# Reading the interface of a minibinder against a SAM domain-containing protein

The starting design is a 91-residue helical minibinder that lies along a helix of its target, a SAM domain-containing protein. All structures and binding changes here are computed rather than measured.

Target sequence: MVTEPVANTTKSKATSRKRPTPVHSWTNADVQKWYRRCGNNPLYADLFVKHEITGLTLLRMSDHSLLRMGIENNRDREAIWREILKQKLKADIMEIRDLERMAE

Starting binder sequence: MDEMSKFRAKVKKKGLSNKEAMALKKKHGARKLVRKMAKVIDKADKVMDSDDYDKKEKYLKELEEVHEELKKMLEKIEPDLDKLEAAKKAQ

Computed backbone of the complex, before any changes:
Amino acid sequence: MVTEPVANTTKSKATSRKRPTPVHSWTNADVQKWYRRCGNNPLYADLFVKHEITGLTLLRMSDHSLLRMGIENNRDREAIWREILKQKLKADIMEIRDLERMAE
Amino acid sequence: MDEMSKFRAKVKKKGLSNKEAMALKKKHGARKLVRKMAKVIDKADKVMDSDDYDKKEKYLKELEEVHEELKKMLEKIEPDLDKLEAAKKAQ
């Protein structure tokens, strides 16, 4: 089940069960929206804009990338890294399932 | 680019079909790993708003572990991809 804290503050006018936009397609603006929805320290949101982080960059980041961006608080960095790593794993799961569908 | 996207690009570049790639993944336990990955993500989501920092750290380490397991699985498949590519070219 997906918990979407900001999901559908808009309307549920679409009956679509469409898959979420793949992370590798996220623009910098999409990354910023994702970050604001994570519930982590909002003061770091501007760092993702400053460093022009796209979805592709997000998928390539390591735990040390956040320190280099200036996220020096250990707990804040771990929380953000956890959210990034969840996205990396979700992207991999999606690709495995897509490959399974194509192979049928 | 995520790990699976890199893998699919390698499969395509070698001229291998998705069916051939899936057979190799089945051999190396991809379905079990996907279930493990999904379970760890769910655990991490459930502690997101808690103050249980020991569990948060534990589940972060579990996320890192399953990510490394995926990388290792794909590394083990790569020689099999090379063998299959060579066999197709020898036909």
């Amino acid at each position: 089940m997906v918990t979407e804290p900001v999901a559908n503050t808009t309307k549920s006018k679409a009956t679509s069960r469409k898959r979420p936009t793949p992370v590798h397609s996220w623009t910098n603006a999409d990354v910023q929206k994702w970050y604001r929805r994570c519930g982590n320290n909002p003061l770091y949101a501007d760092l993702f804009v400053k460093h022009e982080i796209t979805g592709l960059t997000l998928l390539r980041m390591s735990d040390h990338s956040l320190l280099r961006m200036g996220i020096e608080n250990n707990r804040d960095r771990e929380a953000i890294w956890r959210e990034i790593l969840k996205q990396k794993l979700k992207a991999d799961i999606m690709e495995i399932r897509d490959l399974e569908r194509m192979a049928e | 680019m995520d790990e699976m996207s890199k893998f699919r690009a390698k499969v395509k570049k070698k001229g291998l079909s998705n069916k051939e790639a899936m057979a190799l993944k089945k051999k190396h336990g991809a379905r079990k790993l996907v279930r493990k990955m999904a379970k760890v993500i769910d655990k991490a989501d459930k502690v997101m708003d808690s103050d249980d920092y020991d569990k948060k750290e534990k589940y972060l380490k579990e996320l890192e572990e399953v990510h490394e397991e995926l990388k290792k699985m794909l590394e083990k498949i790569e020689p099999d991809l090379d063998k299959l590519e060579a066999a197709k070219k020898a036909q």

The binder's third and fourth helices cover the target's hydrophobic Leu85, Leu89 and Ile93 and reach toward its charged Glu78, Arg82 and Lys86. Further along, the binder's N-terminus and first two helices meet target Asp92, Glu95, Ile96 and Leu99. Every mutation is in the binder and is made on the best design so far.

## p.Asp45Tyr

Predicted affinity after p.Asp45Tyr stands far below that of the starting design. Asp45, in the binder's third helix, forms a salt bridge with target Lys86; with tyrosine there, the binder cannot be placed reliably. Losing the charge, adding a bulky ring, or both could be responsible. Aspartate stays.

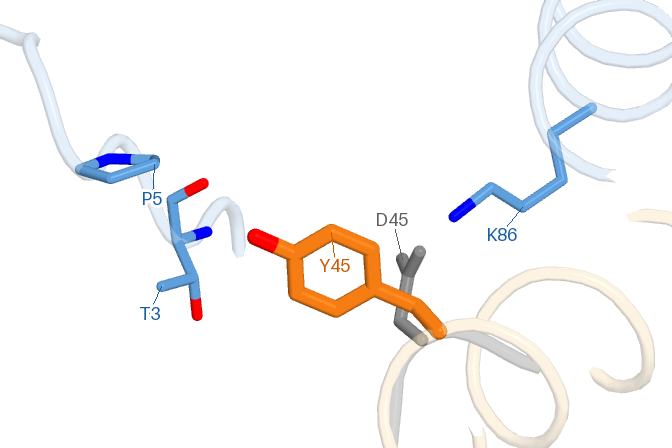
The p.Asp45Tyr variant is laid onto the earlier pose, with the old side chain gray, the new one orange, and target Thr3, Pro5 and Lys86 blue. Each close-up shows one of several predicted models, with close polar atoms joined by dashes; the text follows the consensus of the predictions, so the two can differ.

## p.Met4Tyr/p.Lys56Gln

When p.Met4Tyr/p.Lys56Gln is introduced, predicted binding holds steady. In the first helix, Tyr4 keeps methionine's backbone hydrogen bond to target Asp92 and its contacts with Asp92, Glu95 and Ile96, and also reaches Leu99. In the fourth, Gln56 rests against target Arg82 without lysine's like charge. Both changes look helpful, yet together they bring no clear gain and are not kept.

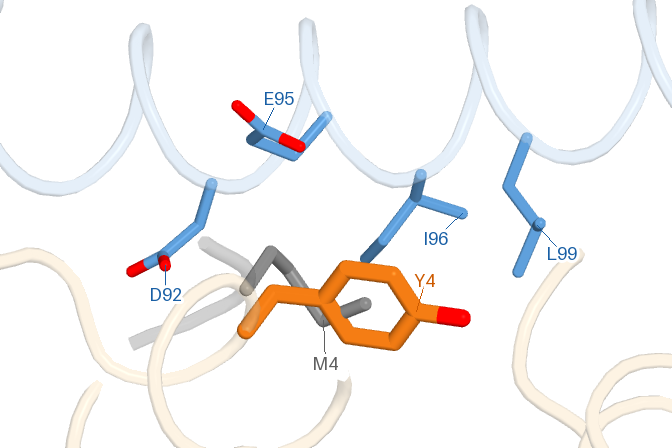
The p.Met4Tyr mutation is shown with target Asp92, Glu95, Ile96 and Leu99.

## p.Glu3Leu

For the p.Glu3Leu variant, the interface is predicted to bind better. Binder position 3, at the start of the first helix, hydrogen-bonds to target Asp92 through its backbone with either side chain, so no new contact explains the gain. Removing a negative charge near the acidic target Asp92 and Glu95 may help, even though binder Asp45 now sits near another acid, target Glu83. This becomes the best design so far.

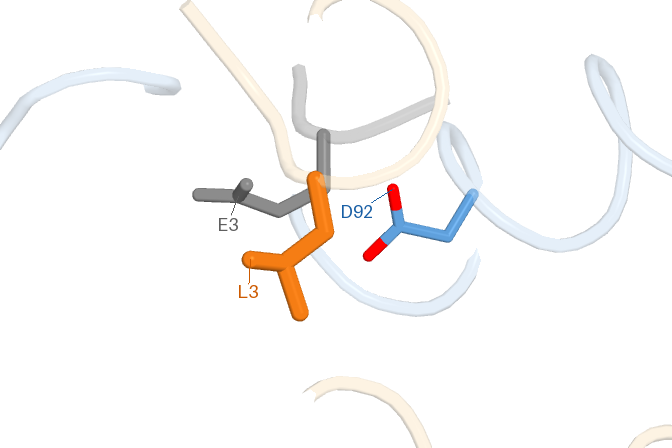
The p.Glu3Leu mutation is shown beside target Asp92.

## p.Arg8Lys

Modelled affinity after p.Arg8Lys is level with that of the best design so far. Arg8, in the binder's first helix, forms a salt bridge with target Glu95 and touches Met102. Lysine gives up the Met102 contact but preserves the charge pair, which may be why little changes. Arginine is retained.

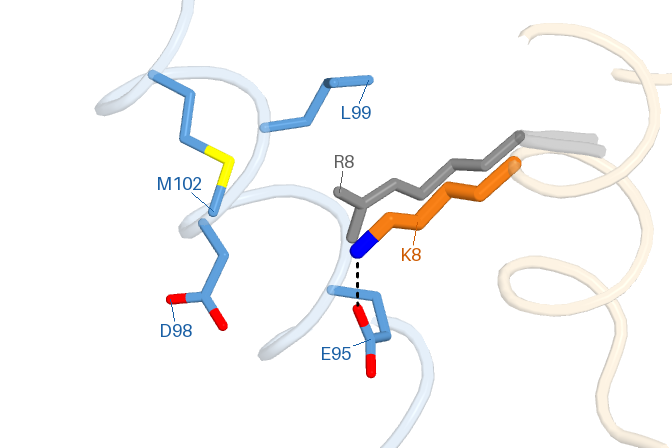
Target Glu95, Asp98, Leu99 and Met102 are drawn around p.Arg8Lys.

## p.Met4Gln/p.Phe7Leu

When p.Met4Gln/p.Phe7Leu enters the first helix, predicted binding declines sharply, and no dependable bound arrangement emerges. Binder Met4 normally lies against target Asp92, Glu95 and Ile96, while binder Phe7 only grazes target Leu99. A polar glutamine may fit less well against Ile96, or the binder may need the aromatic ring for its own packing. The pair cannot separate these ideas and is dropped.

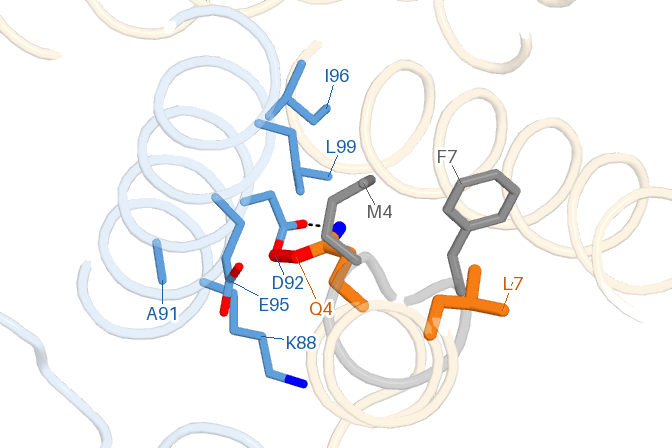
The p.Met4Gln/p.Phe7Leu pair appears with target Lys88, Ala91, Asp92, Glu95, Ile96 and Leu99.

## p.Arg8Met

For the p.Arg8Met variant, the modelled interface binds no differently. Methionine loses the salt bridge to target Glu95 and settles against Leu99 instead of Met102. Meanwhile, binder Ser5 gains a hydrogen bond to target Glu95, and binder Arg31 pairs with target Glu100. These contacts may compensate, and a charge at position 8 appears optional. The mutation is not carried forward.

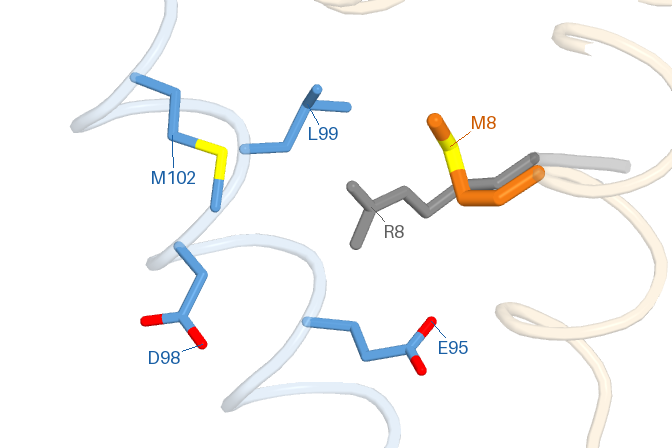
The p.Arg8Met mutation is shown with target Glu95, Asp98, Leu99 and Met102.

## p.Met22Trp

Computed affinity after p.Met22Trp matches that of the best design so far. From the binder's second helix, Met22 touches target Leu99, Glu100 and Ala103, whereas tryptophan touches Ile96 and Leu99. The larger side chain seems to trade one partly hydrophobic patch for another, and methionine stays.

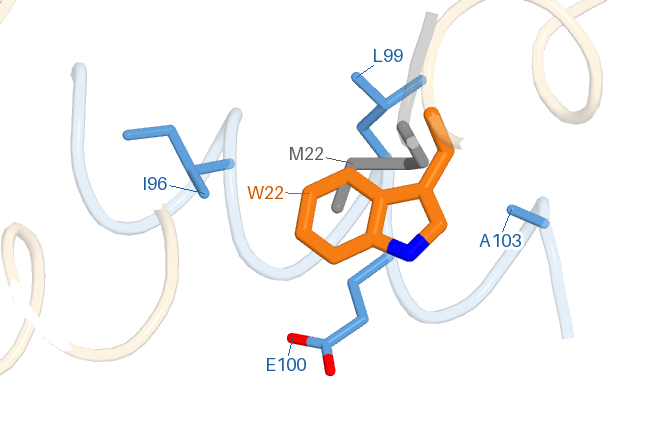
Target Ile96, Leu99, Glu100 and Ala103 are drawn around p.Met22Trp.

## p.Leu60Lys/p.Glu64Lys

With p.Leu60Lys/p.Glu64Lys in the fourth helix, predicted binding falls steeply. Binder Leu60 fits against target Glu78, Trp81 and Arg82, but lysine retains only Arg82, a like charge. Binder Glu64 hydrogen-bonds to target Trp81 and leans on Leu85; its replacement loses the bond and scarcely reaches Leu85. Binder Val34 also leaves target Ile93. Uncovering the target's tryptophan is a plausible cost, though neither mutation can be blamed alone. Both are discarded.

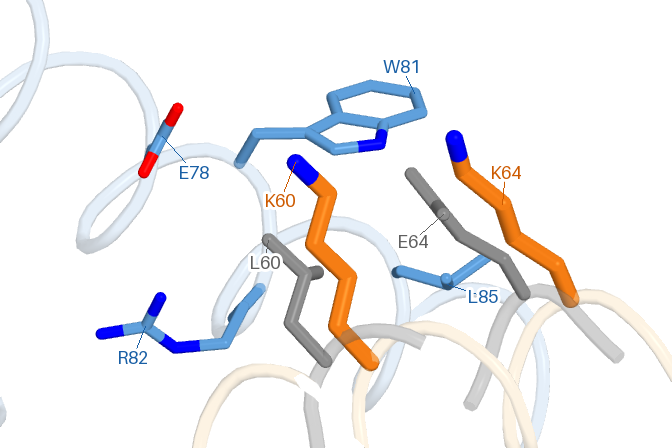
The p.Leu60Lys/p.Glu64Lys pair appears with target Glu78, Trp81, Arg82 and Leu85.

## p.Met37Ala/p.Tyr53Asp

For the p.Met37Ala/p.Tyr53Asp variant, the interface is predicted to bind far worse. Met37, in the binder's third helix, spans target Leu89 and Ile93, while the short alanine reaches only Ile93. In the fourth helix, Asp53 replaces tyrosine's packing against target Arg75 with a salt bridge, and binder Arg31 gains another with target Glu100. The new charge pairs apparently cannot make up for the lost packing, and neither mutation is kept.

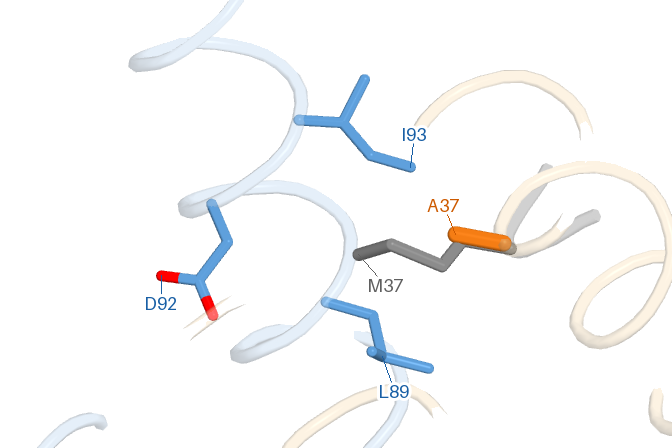
The p.Met37Ala mutation is shown with target Leu89, Asp92 and Ile93.

## p.Ile41Leu/p.Tyr53Glu

Expected affinity after p.Ile41Leu/p.Tyr53Glu stands below that of the best design so far. In the third helix, Leu41 keeps isoleucine's contacts with target Leu89 and Lys90 and adds Lys86. Binder Glu53 hardly meets target Arg75, despite their opposite charges. Losing the tyrosine ring is a plausible cause, but the altered branching at position 41 could also matter. The pair is set aside.

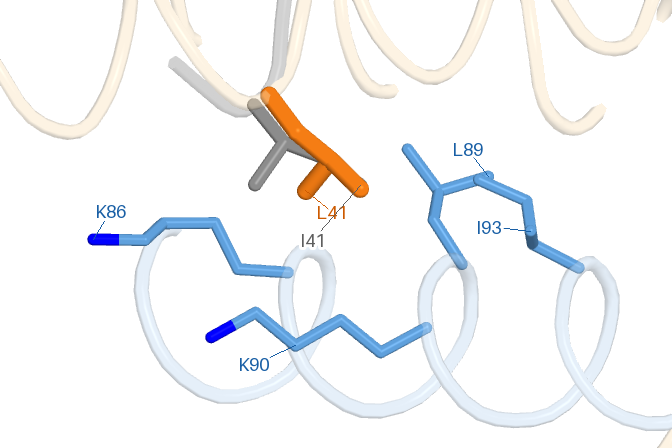
Target Lys86, Leu89, Lys90 and Ile93 are drawn around p.Ile41Leu.

## p.Phe7Glu

When p.Phe7Glu is introduced, computed binding declines drastically, and the binder's position on the target becomes uncertain. Binder Phe7 makes only glancing contact with target Leu99, too little to explain the loss. Both variants that replace it fare very poorly, suggesting that the ring may hold the first helix in place within the binder. Phenylalanine stays.

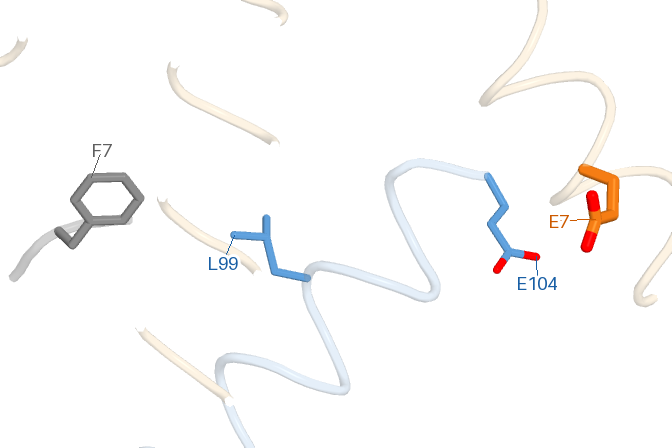
The p.Phe7Glu variant is laid onto the earlier pose beside target Leu99 and Glu104.

## p.Met1Glu

For the p.Met1Glu variant, predicted binding is essentially unchanged. In the binder's N-terminal loop, Met1 just brushes target Leu59 and Arg60. Glu1 makes backbone hydrogen bonds to the target's Leu59 backbone and to its Lys88. Such bonds may be worth little at a mobile chain end, where water competes for them. The mutation is not adopted.

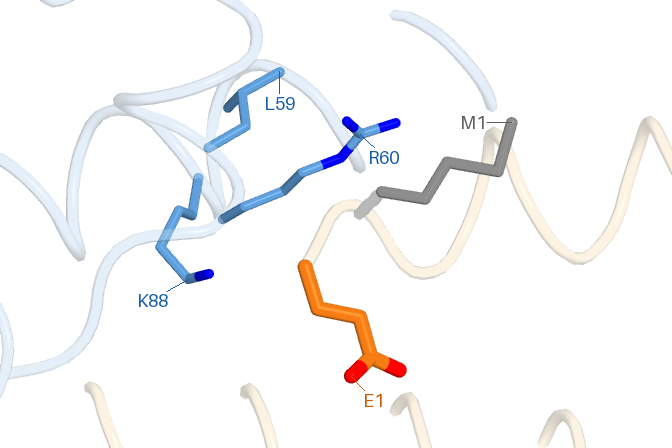
The p.Met1Glu mutation is shown with target Leu59, Arg60 and Lys88.

## p.Ser5Asn/p.Lys56Trp

Modelled affinity after p.Ser5Asn/p.Lys56Trp lies far below that of the best design so far. In the first helix, Ser5 lightly touches target Glu95, and asparagine finds no lasting partner on the target. Binder Trp56 keeps lysine's contact with target Arg82 and removes the like charge. These contacts do not explain so large a drop, though the bulky ring or asparagine's weak preference for helices might contribute. Both mutations are dropped.

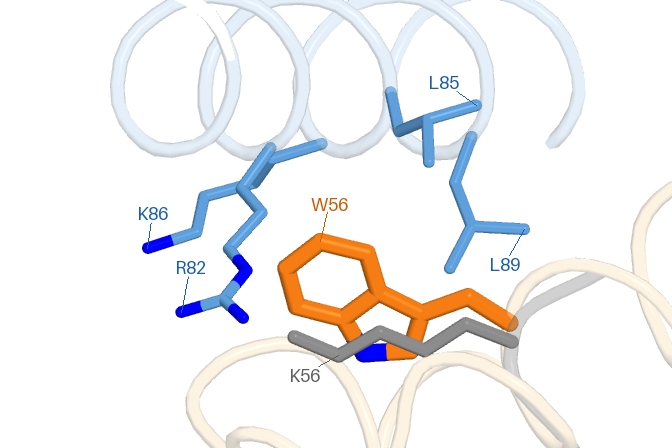
The p.Lys56Trp mutation appears with target Arg82, Leu85, Lys86 and Leu89, with the old binder laid onto the new pose.

## p.Asp2Thr/p.Glu57Lys

When p.Asp2Thr/p.Glu57Lys is introduced, predicted binding improves. In the binder's N-terminal loop, Asp2 places a negative charge beside target Asp92; neutral threonine hydrogen-bonds to that residue and touches target Leu59. In the fourth helix, Glu57 has no stable target partner, whereas lysine forms a salt bridge with target Glu78.

Binder Tyr53 also gains a hydrogen bond to target Glu78, and binder Arg8 settles against target Glu95. Both mutations plausibly suit their acidic surroundings, so neither gets sole credit. They join Leu3 in the best design so far.

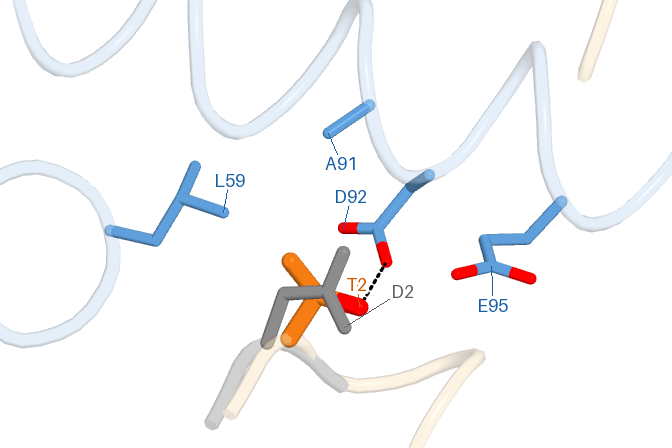
Target Leu59, Ala91, Asp92 and Glu95 are drawn around p.Asp2Thr.

## p.Glu64Phe

For the p.Glu64Phe variant, the computed interface binds worse. Phenylalanine cannot accept the hydrogen bond that binder Glu64 takes from target Trp81, and it only skims target Leu85. Binder Arg8 also loses its packing against target Glu95. As the earlier lysine at position 64 hinted, this site seems to favor a hydrogen-bond acceptor despite its hydrophobic neighbors. Glutamate is retained.

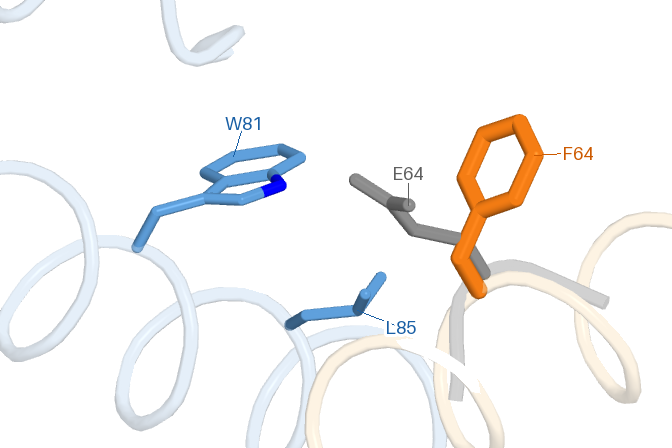
The p.Glu64Phe mutation is shown with target Trp81 and Leu85.

## p.Leu63Met

Predicted affinity after p.Leu63Met stands level with that of the best design so far. From the fourth helix, methionine covers target Leu85, Lys86 and Leu89 as leucine does, and extends to Arg82. Elsewhere, binder Ile41 replaces binder Ala44 against target Lys86, and binder Lys19 leaves target Ala103. Either hydrophobic side chain seems to fill the site adequately, and leucine stays.

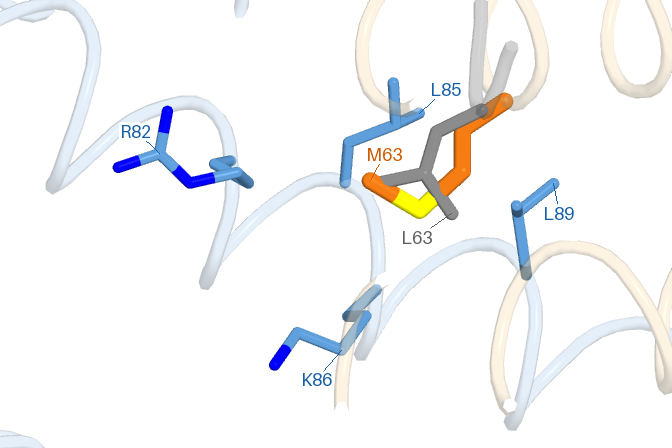
Target Arg82, Leu85, Lys86 and Leu89 are drawn around p.Leu63Met.

## p.Thr2Tyr/p.Tyr53Ile

With p.Thr2Tyr/p.Tyr53Ile introduced, modelled binding weakens greatly. Binder Tyr2 still touches target Leu59 and adds Ala91 and Glu95, but its hydrogen bond moves from target Asp92 to Glu95. Binder Ile53 loses the bond to target Glu78 and most of the contact with Arg75. Binder Arg8 and Lys25 also lose packing against target Glu95 and Ile96, respectively. Each replacement of Tyr53 has accompanied a decline, suggesting that the ring matters, although it has never been changed alone. The pair is discarded.

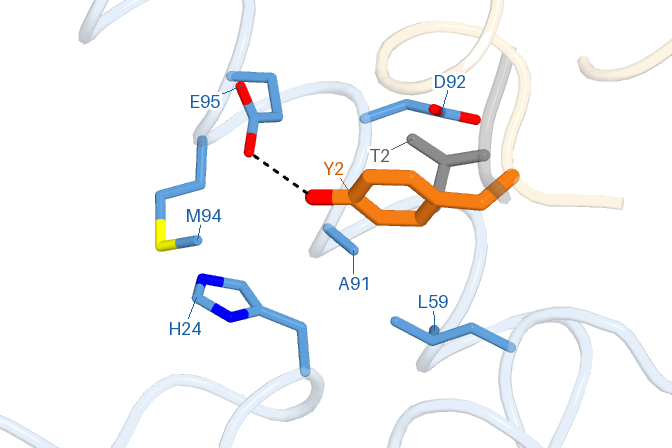
The p.Thr2Tyr mutation appears with target His24, Leu59, Ala91, Asp92, Met94 and Glu95.

## p.Lys19Arg

For the p.Lys19Arg variant, the interface is expected to bind about the same. In the second helix, arginine keeps lysine's contact with target Ala103 and adds a hydrogen bond to its backbone. So close to the target's C-terminus, that bond may be too exposed to contribute much. The mutation is not kept.

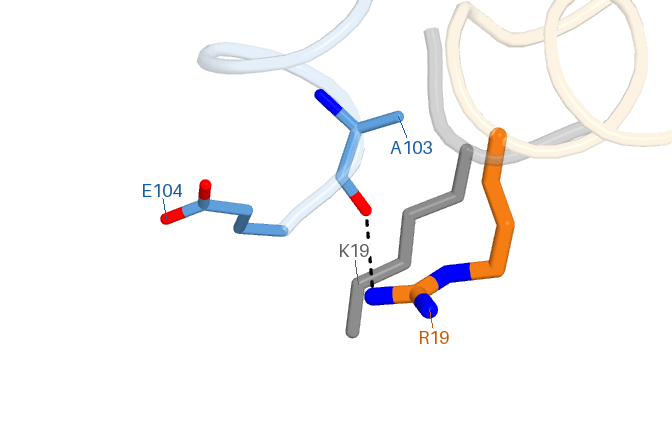
The p.Lys19Arg mutation is shown with target Ala103 and Glu104.

## The final design: p.Asp2Thr/p.Glu3Leu/p.Glu57Lys

The best design overall carries p.Asp2Thr/p.Glu3Leu/p.Glu57Lys. It is predicted to bind far better than the starting design, and its interface is modelled with confidence.

Final binder sequence: MTLMSKFRAKVKKKGLSNKEAMALKKKHGARKLVRKMAKVIDKADKVMDSDDYDKKKKYLKELEEVHEELKKMLEKIEPDLDKLEAAKKAQ

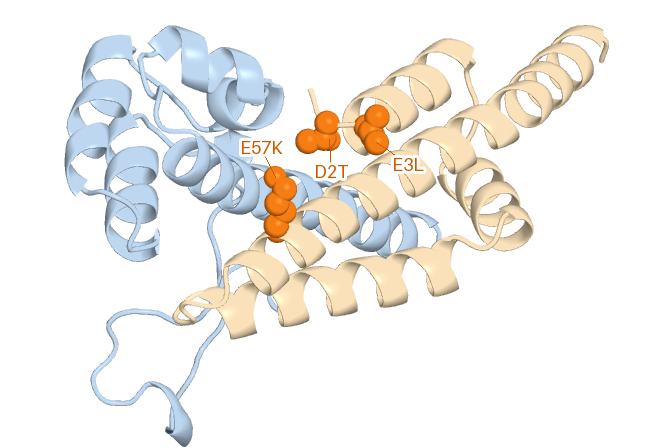
The final complex shows the target in pale blue, the binder in pale orange, and the side chains changed by p.Asp2Thr/p.Glu3Leu/p.Glu57Lys as orange spheres.

## What this target wants from a binder

The predictions favor hydrophobic cover for target Trp81, Leu85, Leu89, Ile93 and Ile96, supplied here by binder Met4, Val34, Met37, Ile41, Leu60 and Leu63. Methionine also serves at position 63, and positions 8, 19 and 22 tolerate the alternatives tried.

Around that core, they favor matched polar partners: binder Asp45 for target Lys86, an acceptor such as binder Glu64 for target Trp81, and binder Tyr53 and Lys57 around target Arg75 and Glu78. Near target Asp92, they prefer uncharged binder residues, with a small hydrogen-bonding threonine at position 2 and leucine at 3. The evidence for positions 2, 4, 37, 41, 53, 57 and 60 comes from paired mutations and is less certain, and Val34 is untested.

The predictions argue against replacing binder Asp45 or Glu64 with aromatic rings, shrinking or charging the hydrophobic core, and trading Tyr53 for an acid. They also favor keeping binder Phe7, which appears to matter far more than its faint contact with the target would suggest.